# A minibinder against a bacterial four-helix bundle protein

Target, a bacterial four-helix bundle protein: MQDFRNLEVWKLAHQFTLIVYEVTKVFPGDERFGLVSQLRRASCSIGSNLAEGCGRGSDADFARFVQMSQGSASEVDYQLLLSRDLGFLPDEEYQTITEKLGSTRRMLNALLSRLRKS

Starting binder, 73 residues: MSKPNKRQVKNLSKTVKNLVKRLPPEQAARLKAAMDKVAAGFERQDEQNVPPSEQDNADLIALLRLMREARAQ

Structure prediction before any mutation:
């Protein structure tokens, strides 16, 4: 059983989540229980699923949780696009944060591929 | 510098340059210093072929916070 803190993909997911919390601080107050809550929840889920997968006893179980992290990353990808198109997220911040999400997603893909081969 | 890091530095630097023009000198200096830290972090990551450190991420968050404050002026 591996400590999730040693997973490189978890480190990226955690860093990404911290950025999401920062950029959503200035979203309109009307979105506090809407898009802000949804973005933060979905972002947190990426790291949470990785942590839960590390607590499982098999690579097959771990892979299922990595797939859940991939799903949460896709949800966040849409919510960031929506945030930009609604004018809540400036283009340069959108580009920065989506690049970090992309790096996390590529690492999730690599981890899943590795787990399926073992 | 990798293409994604070079693109991020370029985009952030352009925004910082524009914001600095409208800031009092003390705030402009703080924003420039924060940008320098972020750019140095990206360069180090590429030179050493390593992912961002905890400090690199903190520097980026600090930069984003200062940029947001500058836009509100």
């Amino acid at each position: 059983m591996q400590d999730f803190r040693n997973l490189e993909v978890w480190k990226l997911a955690h860093q990404f989540t911290l950025i999401v919390y920062e950029v959503t601080k200035v979203f309109p107050g009307d979105e506090r229980f809407g898009l802000v809550s949804q973005l933060r929840r979905a972002s947190c889920s990426i790291g949470s699923n990785l942590a839960e997968g590390c607590g499982r006893g098999s690579d097959a179980d771990f892979a299922r949780f990595v797939q859940m992290s991939q799903g949460s990353a896709s949800e966040v990808d849409y919510q960031l696009l929506l945030s930009r198109d609604l004018g809540f997220l400036p283009d340069e911040e959108y580009q920065t944060i989506t690049e970090k999400l992309g790096s996390t997603r590529r690492m999730l893909n690599a981890l899943l591929s590795r787990l399926r081969k073992s | 510098m990798s293409k994604p890091n070079k693109r991020q530095v370029k985009n952030l630097s352009k925004t910082v340059k524009n914001l600095v023009k409208r800031l009092p000198p003390e705030q402009a200096a703080r924003l420039k210093a924060a940008m320098d830290k972020v750019a140095a972090g990206f360069e180090r990551q590429d030179e050493q072929n390593v992912p961002p450190s905890e400090q690199d991420n903190a520097d980026l968050i600090a930069l984003l916070r200062l940029m947001r404050e500058a836009r509100a002026q």

The site spanned two helical stretches of the target. One ran from E8 to V26, with nonpolar L12, L18, I19 and V26 set among polar residues such as Q15 and E22. The other followed the loop residue P90 and carried acidic E92, E93 and E99, along with Q95, T96 and K100. The binder's helix 1 lay along the acidic stretch, its helix 3 reached across both, and the loop before helix 3 met target Q15.

All structures and binding outcomes here were predicted, not measured. Each variant carried edits to the binder and was compared with the working design, the best found up to that point.

## Helix 3 and its neighbours

The first variant combined R65K and M67R, and was predicted to bind far more loosely than the starting design. Binder K65 still lay against target E22 but lost the arginine's salt bridge. Binder R67 gained a salt bridge to target E93 and a hydrogen bond to T96, while binder P52 and N57 lost their hydrogen bonds to target Q15. Helix 3 may have shifted, at a cost the new bonds did not repay.

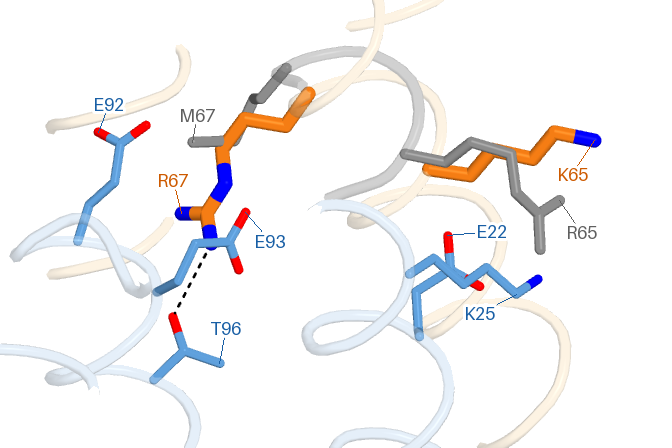
R65K and M67R near target E22, K25, E92, E93 and T96, with old side chains gray, new ones orange and target residues blue. Only one of the repeated predictions is pictured each time, with dashes for its possible hydrogen bonds; the description keeps to bonds found in a majority of the models.

E54L with N57T, versus the working design, came out about equivalent in predicted binding. Binder position 54 only grazed the target before and after. Binder T57 gave up the asparagine's hydrogen bond to target K100, but still hydrogen-bonded to Q15 and rested on Q15 and I19, so a small polar side chain seemed an adequate substitute. Neither edit was kept.

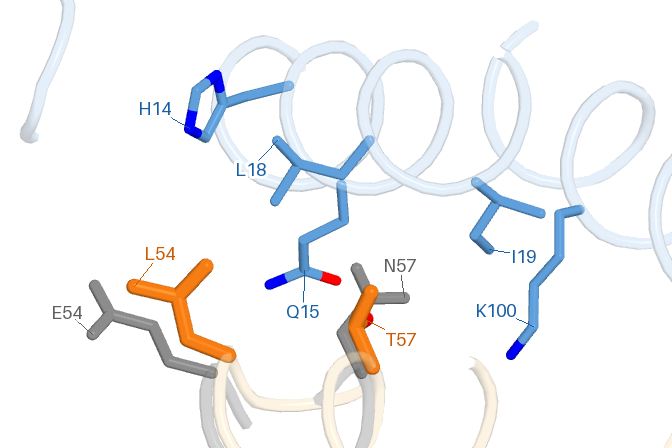
N57T and E54L beside target H14, Q15, L18, I19 and K100.

The I61K and R68Q variant, set against the working design, was a far weaker predicted binder and had no reliable placement on the target. Binder I61 had nestled against target L18, I19 and E22, a largely nonpolar patch likely to disfavor lysine's charge. Binder R68 had paired with target E22 and leaned on V26. This variant alone could not separate the two edits.

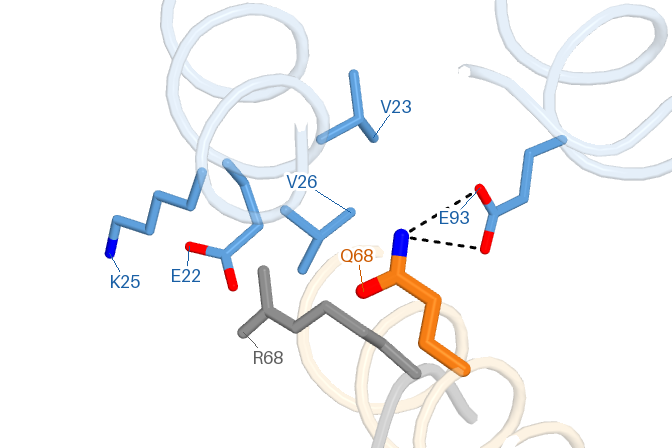
R68Q with target E22, V23, K25, V26 and E93.

With K3A, P4S and N57I, predicted binding was diminished. Binder position 3 had no lasting contact either way, and S4 replaced proline's packing against target E99 with a hydrogen bond. Binder I57 still touched target Q15 and I19 but lacked the asparagine's hydrogen bonds, and binder I61 slipped off target I19. Losing the polar group at 57 was a plausible cause.

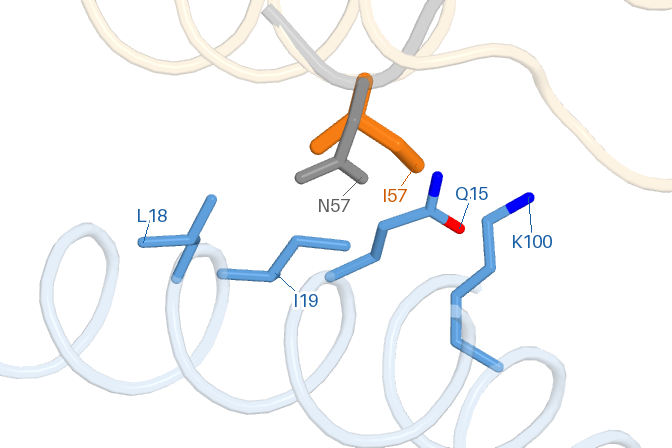
N57I among target Q15, L18, I19 and K100.

## Helix 1 and the arginines of helix 3

For K6R, N11A and R68Q, the computed binding call was essentially unchanged, and the working design stayed. Binder position 6 remained out of contact. Binder A11 lost the hydrogen bond to target Q95, while binder T15 gained one to target E92. Binder Q68 kept its contact with target V26 without the bonds to E22, which suggested that this salt bridge was dispensable.

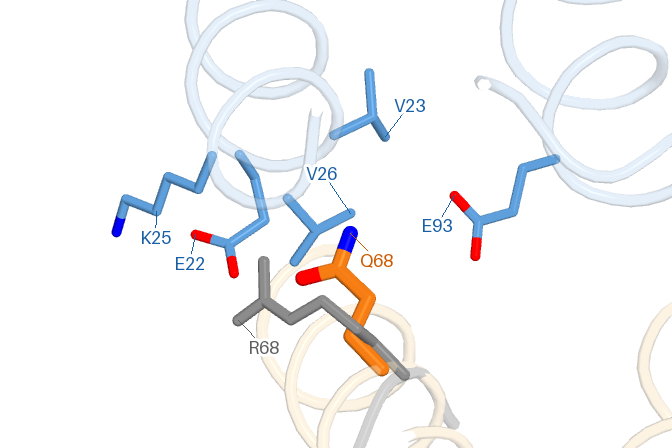
R68Q facing target E22, V23, K25, V26 and E93.

Our model suggested that R7V, N11D and S53E together hindered recognition of the target. The valine lost binder R7's salt bridge to target E99, and the aspartate lost the hydrogen bond to target Q95; binder position 53 still only brushed target Q15. All three edits made the binder more negative, probably a poor match for an acidic site, despite a new backbone hydrogen bond from binder K3 to target E99.

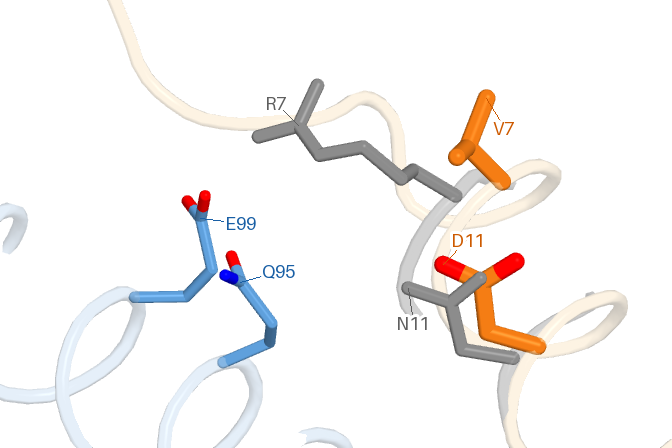
N11D and R7V opposite target Q95 and E99.

Next evaluated were Q8N, R65M and R68D, which gave a far looser predicted binder with no dependable pose. Binder Q8 had rested on target E99, and binder R65 and R68 had both formed salt bridges with target E22. Removing both positive charges and placing a carboxylate nearby likely turned attraction into repulsion.

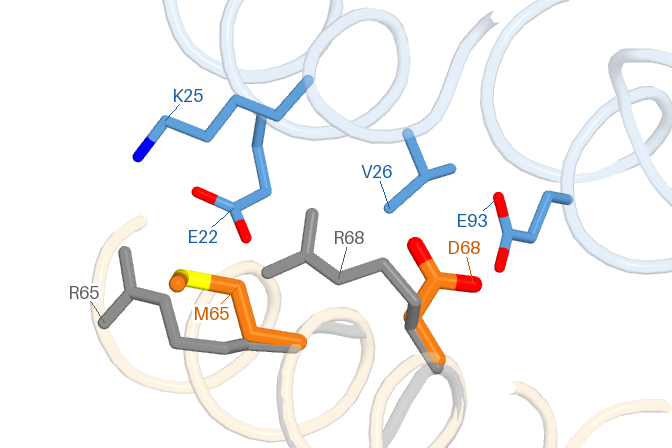
R68D and R65M laid onto the earlier design's pose, with target E22, K25, V26 and E93.

L12Q with R68W, versus the working design, was far weaker in predicted binding, and its position on the target was uncertain. Binder L12 had only skimmed target T96, so glutamine may instead have disturbed the binder's own packing. Tryptophan could not replace binder R68's salt bridge to target E22 and may have been too bulky beside target V26.

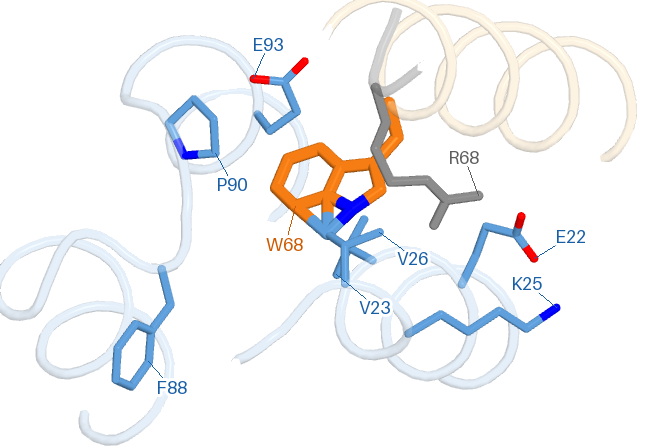
R68W with target E22, V23, K25, V26, F88, P90 and E93.

The S53N, R65D and R71E variant was modelled as a much weaker binder than the working design, without a trustworthy complex. Binder S53 had been peripheral, but R65 had paired with target E22, and binder R71 with target E92 and E93. Reversing both charges would have set acids against acids, the likeliest explanation.

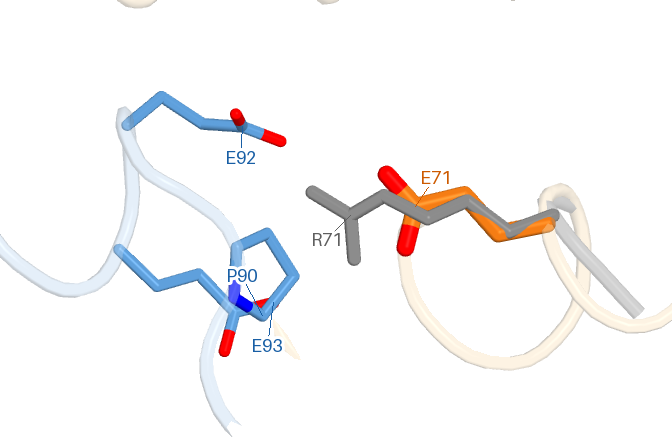
R71E laid onto the earlier design's pose, near target P90, E92 and E93.

## The loop and the face of helix 3

With P51I and R68Q, predicted binding was greatly enhanced, and this variant became the working design. Binder P51 had scarcely reached target E8, whereas isoleucine packed against target E8, K11 and L12. Binder Q68 stayed on target V26 and exchanged the bonds to E22 for a hydrogen bond to the V23 backbone. Since R68Q had also appeared in a neutral variant, the added nonpolar contact at the loop probably drove the gain, although P51I was never tested alone.

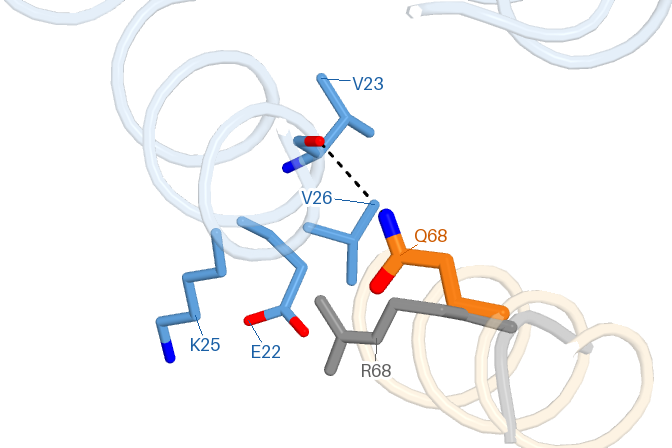
R68Q beside target E22, V23, K25 and V26.

For L64K and Q68N, the computed binding call was sharply weakened, and no convincing complex emerged. Binder L64 had sat lightly near target I19, V23 and E93, where lysine may have been partly buried. Asparagine, shorter than glutamine, may also have fallen short of the target V23 backbone.

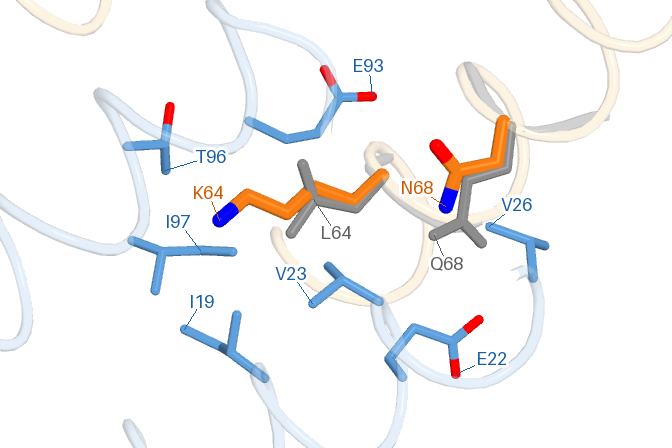
Q68N and L64K laid onto the earlier design's pose, with target I19, E22, V23, V26, E93, T96 and I97.

Our model suggested that S53Q with I61K severely hindered recognition. Binder position 53 remained marginal. Binder K61 touched target I19 but lost L18 and E22, and binder L60 and L64 now met target I19 too. Both variants containing I61K had fared much worse, which pointed to a need for nonpolar packing there.

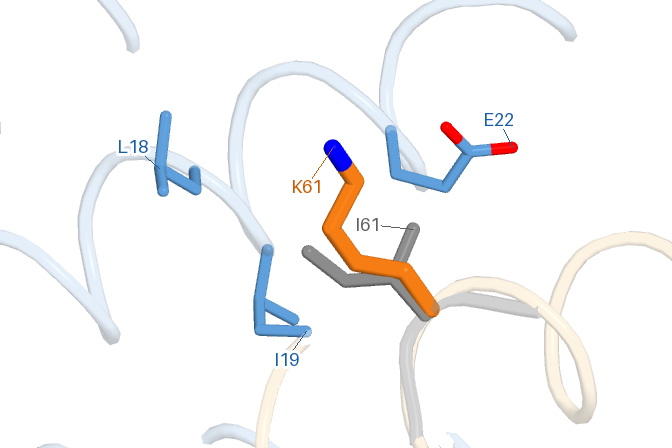
I61K against target L18, I19 and E22.

## Around target P90 to K100

The variant carrying Q8E and L60F was predicted to bind about as tightly as the working design and was not kept. Binder E8 added packing and a hydrogen bond to target T96, and binder F60 reached beyond target T96 to I19 and K100. Losses elsewhere may have offset this: binder N11 released target Q95, and binder N57 left target I19.

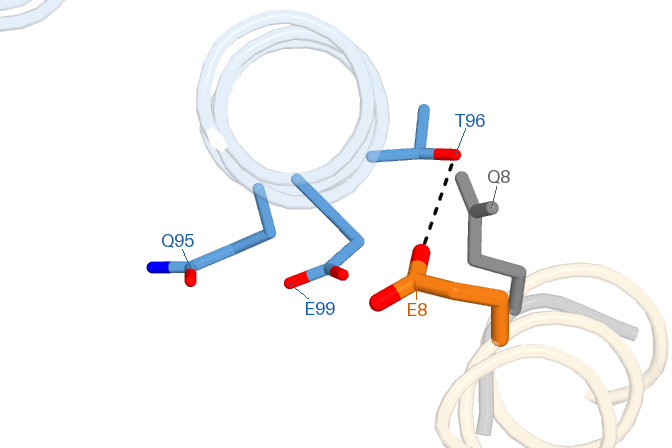
Q8E near target Q95, T96 and E99.

I51N with R71L, versus the working design, was computed to bind far more weakly and could not be placed with confidence. Asparagine put a polar group where binder I51 had covered target E8, K11 and L12. Leucine could not supply binder R71's salt bridges to target E92 and E93. Either change might have been enough.

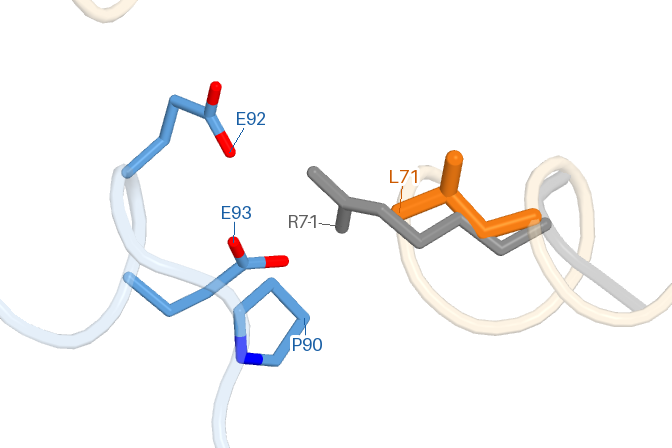
R71L laid onto the earlier design's pose, beside target P90, E92 and E93.

The L60F and R71I variant, set against the working design, was a far weaker predicted binder. Binder F60 again spread over target I19, T96 and K100, while binder I71 kept target P90 but lost the salt bridges. Binder N11 also lost its bond to target Q95, and binder R65 its packing against target E22. Because L60F had been tolerated alongside Q8E, the missing charge at 71 was the more likely cause.

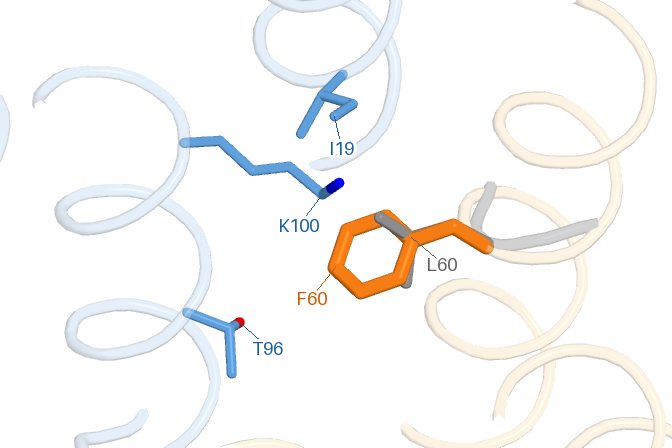
L60F among target I19, T96 and K100.

With Q8S, T15H and R71F, predicted binding was diminished. Binder S8 hardly reached target E99, binder H15 stayed against target E92, and binder F71 made no persistent contact. Binder L12, P52 and L64 gained packing on target T96, L12 and E93, respectively, which perhaps cushioned the loss of the arginine.

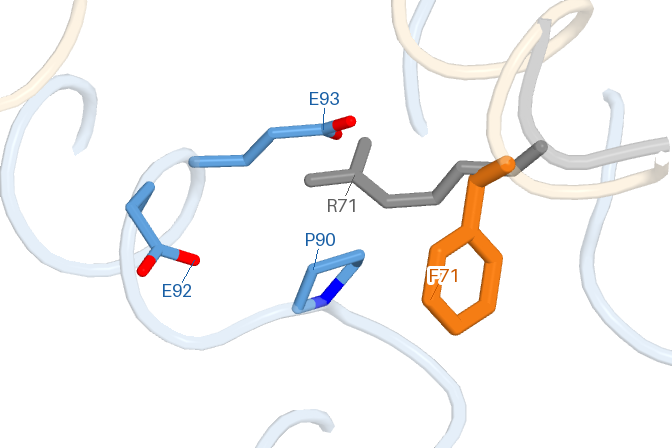
R71F with target P90, E92 and E93.

## Helix 1 and the amino terminus

For P4S, N11A and T15G, the computed binding call improved, and all three edits entered the working design. Binder S4 hydrogen-bonded to target E99, binder A11 traded its hydrogen bond for packing against target E92 and Q95, and binder G15 nearly lost touch with target E92. Binder R7 gained packing on target E99, and binder Q8 and L12 settled onto target T96 as binder L60 left it. Smaller side chains may have let helix 1 sit closer, though no single edit could be credited.

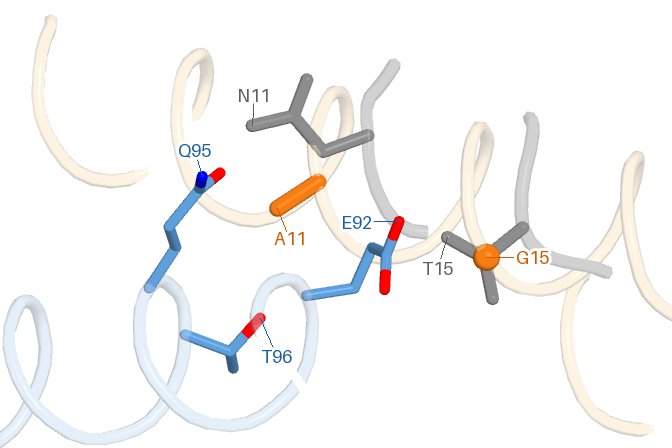
N11A and T15G facing target E92, Q95 and T96.

Our model suggested that S2N with K6R did not appreciably affect recognition, and neither was kept. Both binder positions lacked a stable target contact before and after. Binder Q68 gained hydrogen bonds to the backbone of target E22 and V23, a distant change that the edited residues' contacts did not explain.

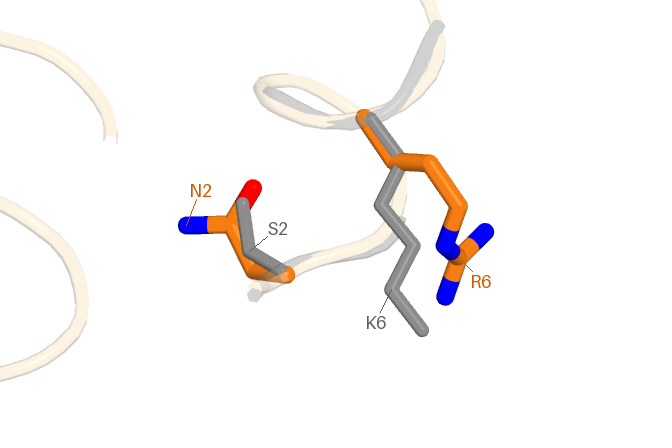
S2N and K6R, with no target residue close enough to be drawn.

## The whole interface

The best design overall carried P4S, N11A, T15G, P51I and R68Q, and was predicted to bind far better than the start, with a confidently modelled interface.

Final binder: MSKSNKRQVKALSKGVKNLVKRLPPEQAARLKAAMDKVAAGFERQDEQNVIPSEQDNADLIALLRLMQEARAQ

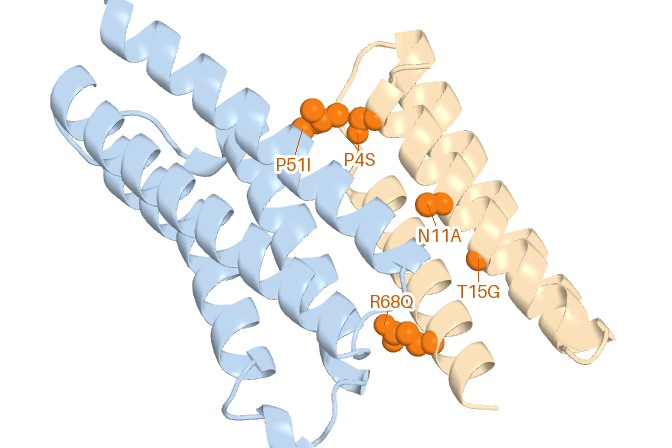
The final complex, with the target pale blue, the binder pale orange and side chains that differ from the start as orange spheres.

Because edits always came in groups, the preferences at single positions remained inferences. The predictions favored isoleucine at binder 51, against target E8, K11 and L12, and at binder 61, against target L18, I19 and E22. They favored arginines facing the target's acids: binder R7 at E99, R65 at E22 and, most consistently, R71 at E92 and E93. Binder position 57 suited a small hydrogen-bonding side chain for target Q15, and 68 suited a long polar one, glutamine or arginine, over target V26. Along helix 1, small residues at 4, 11 and 15 were favored as a set.

The predictions disfavored variants with lysine at binder 61 or 64, asparagine at 51, isoleucine at 57, or aspartate, asparagine or tryptophan at 68. They also disfavored every variant that replaced R7, R65 or R71. Edits away from the interface, at binder 2 and 6, offered no predicted gain.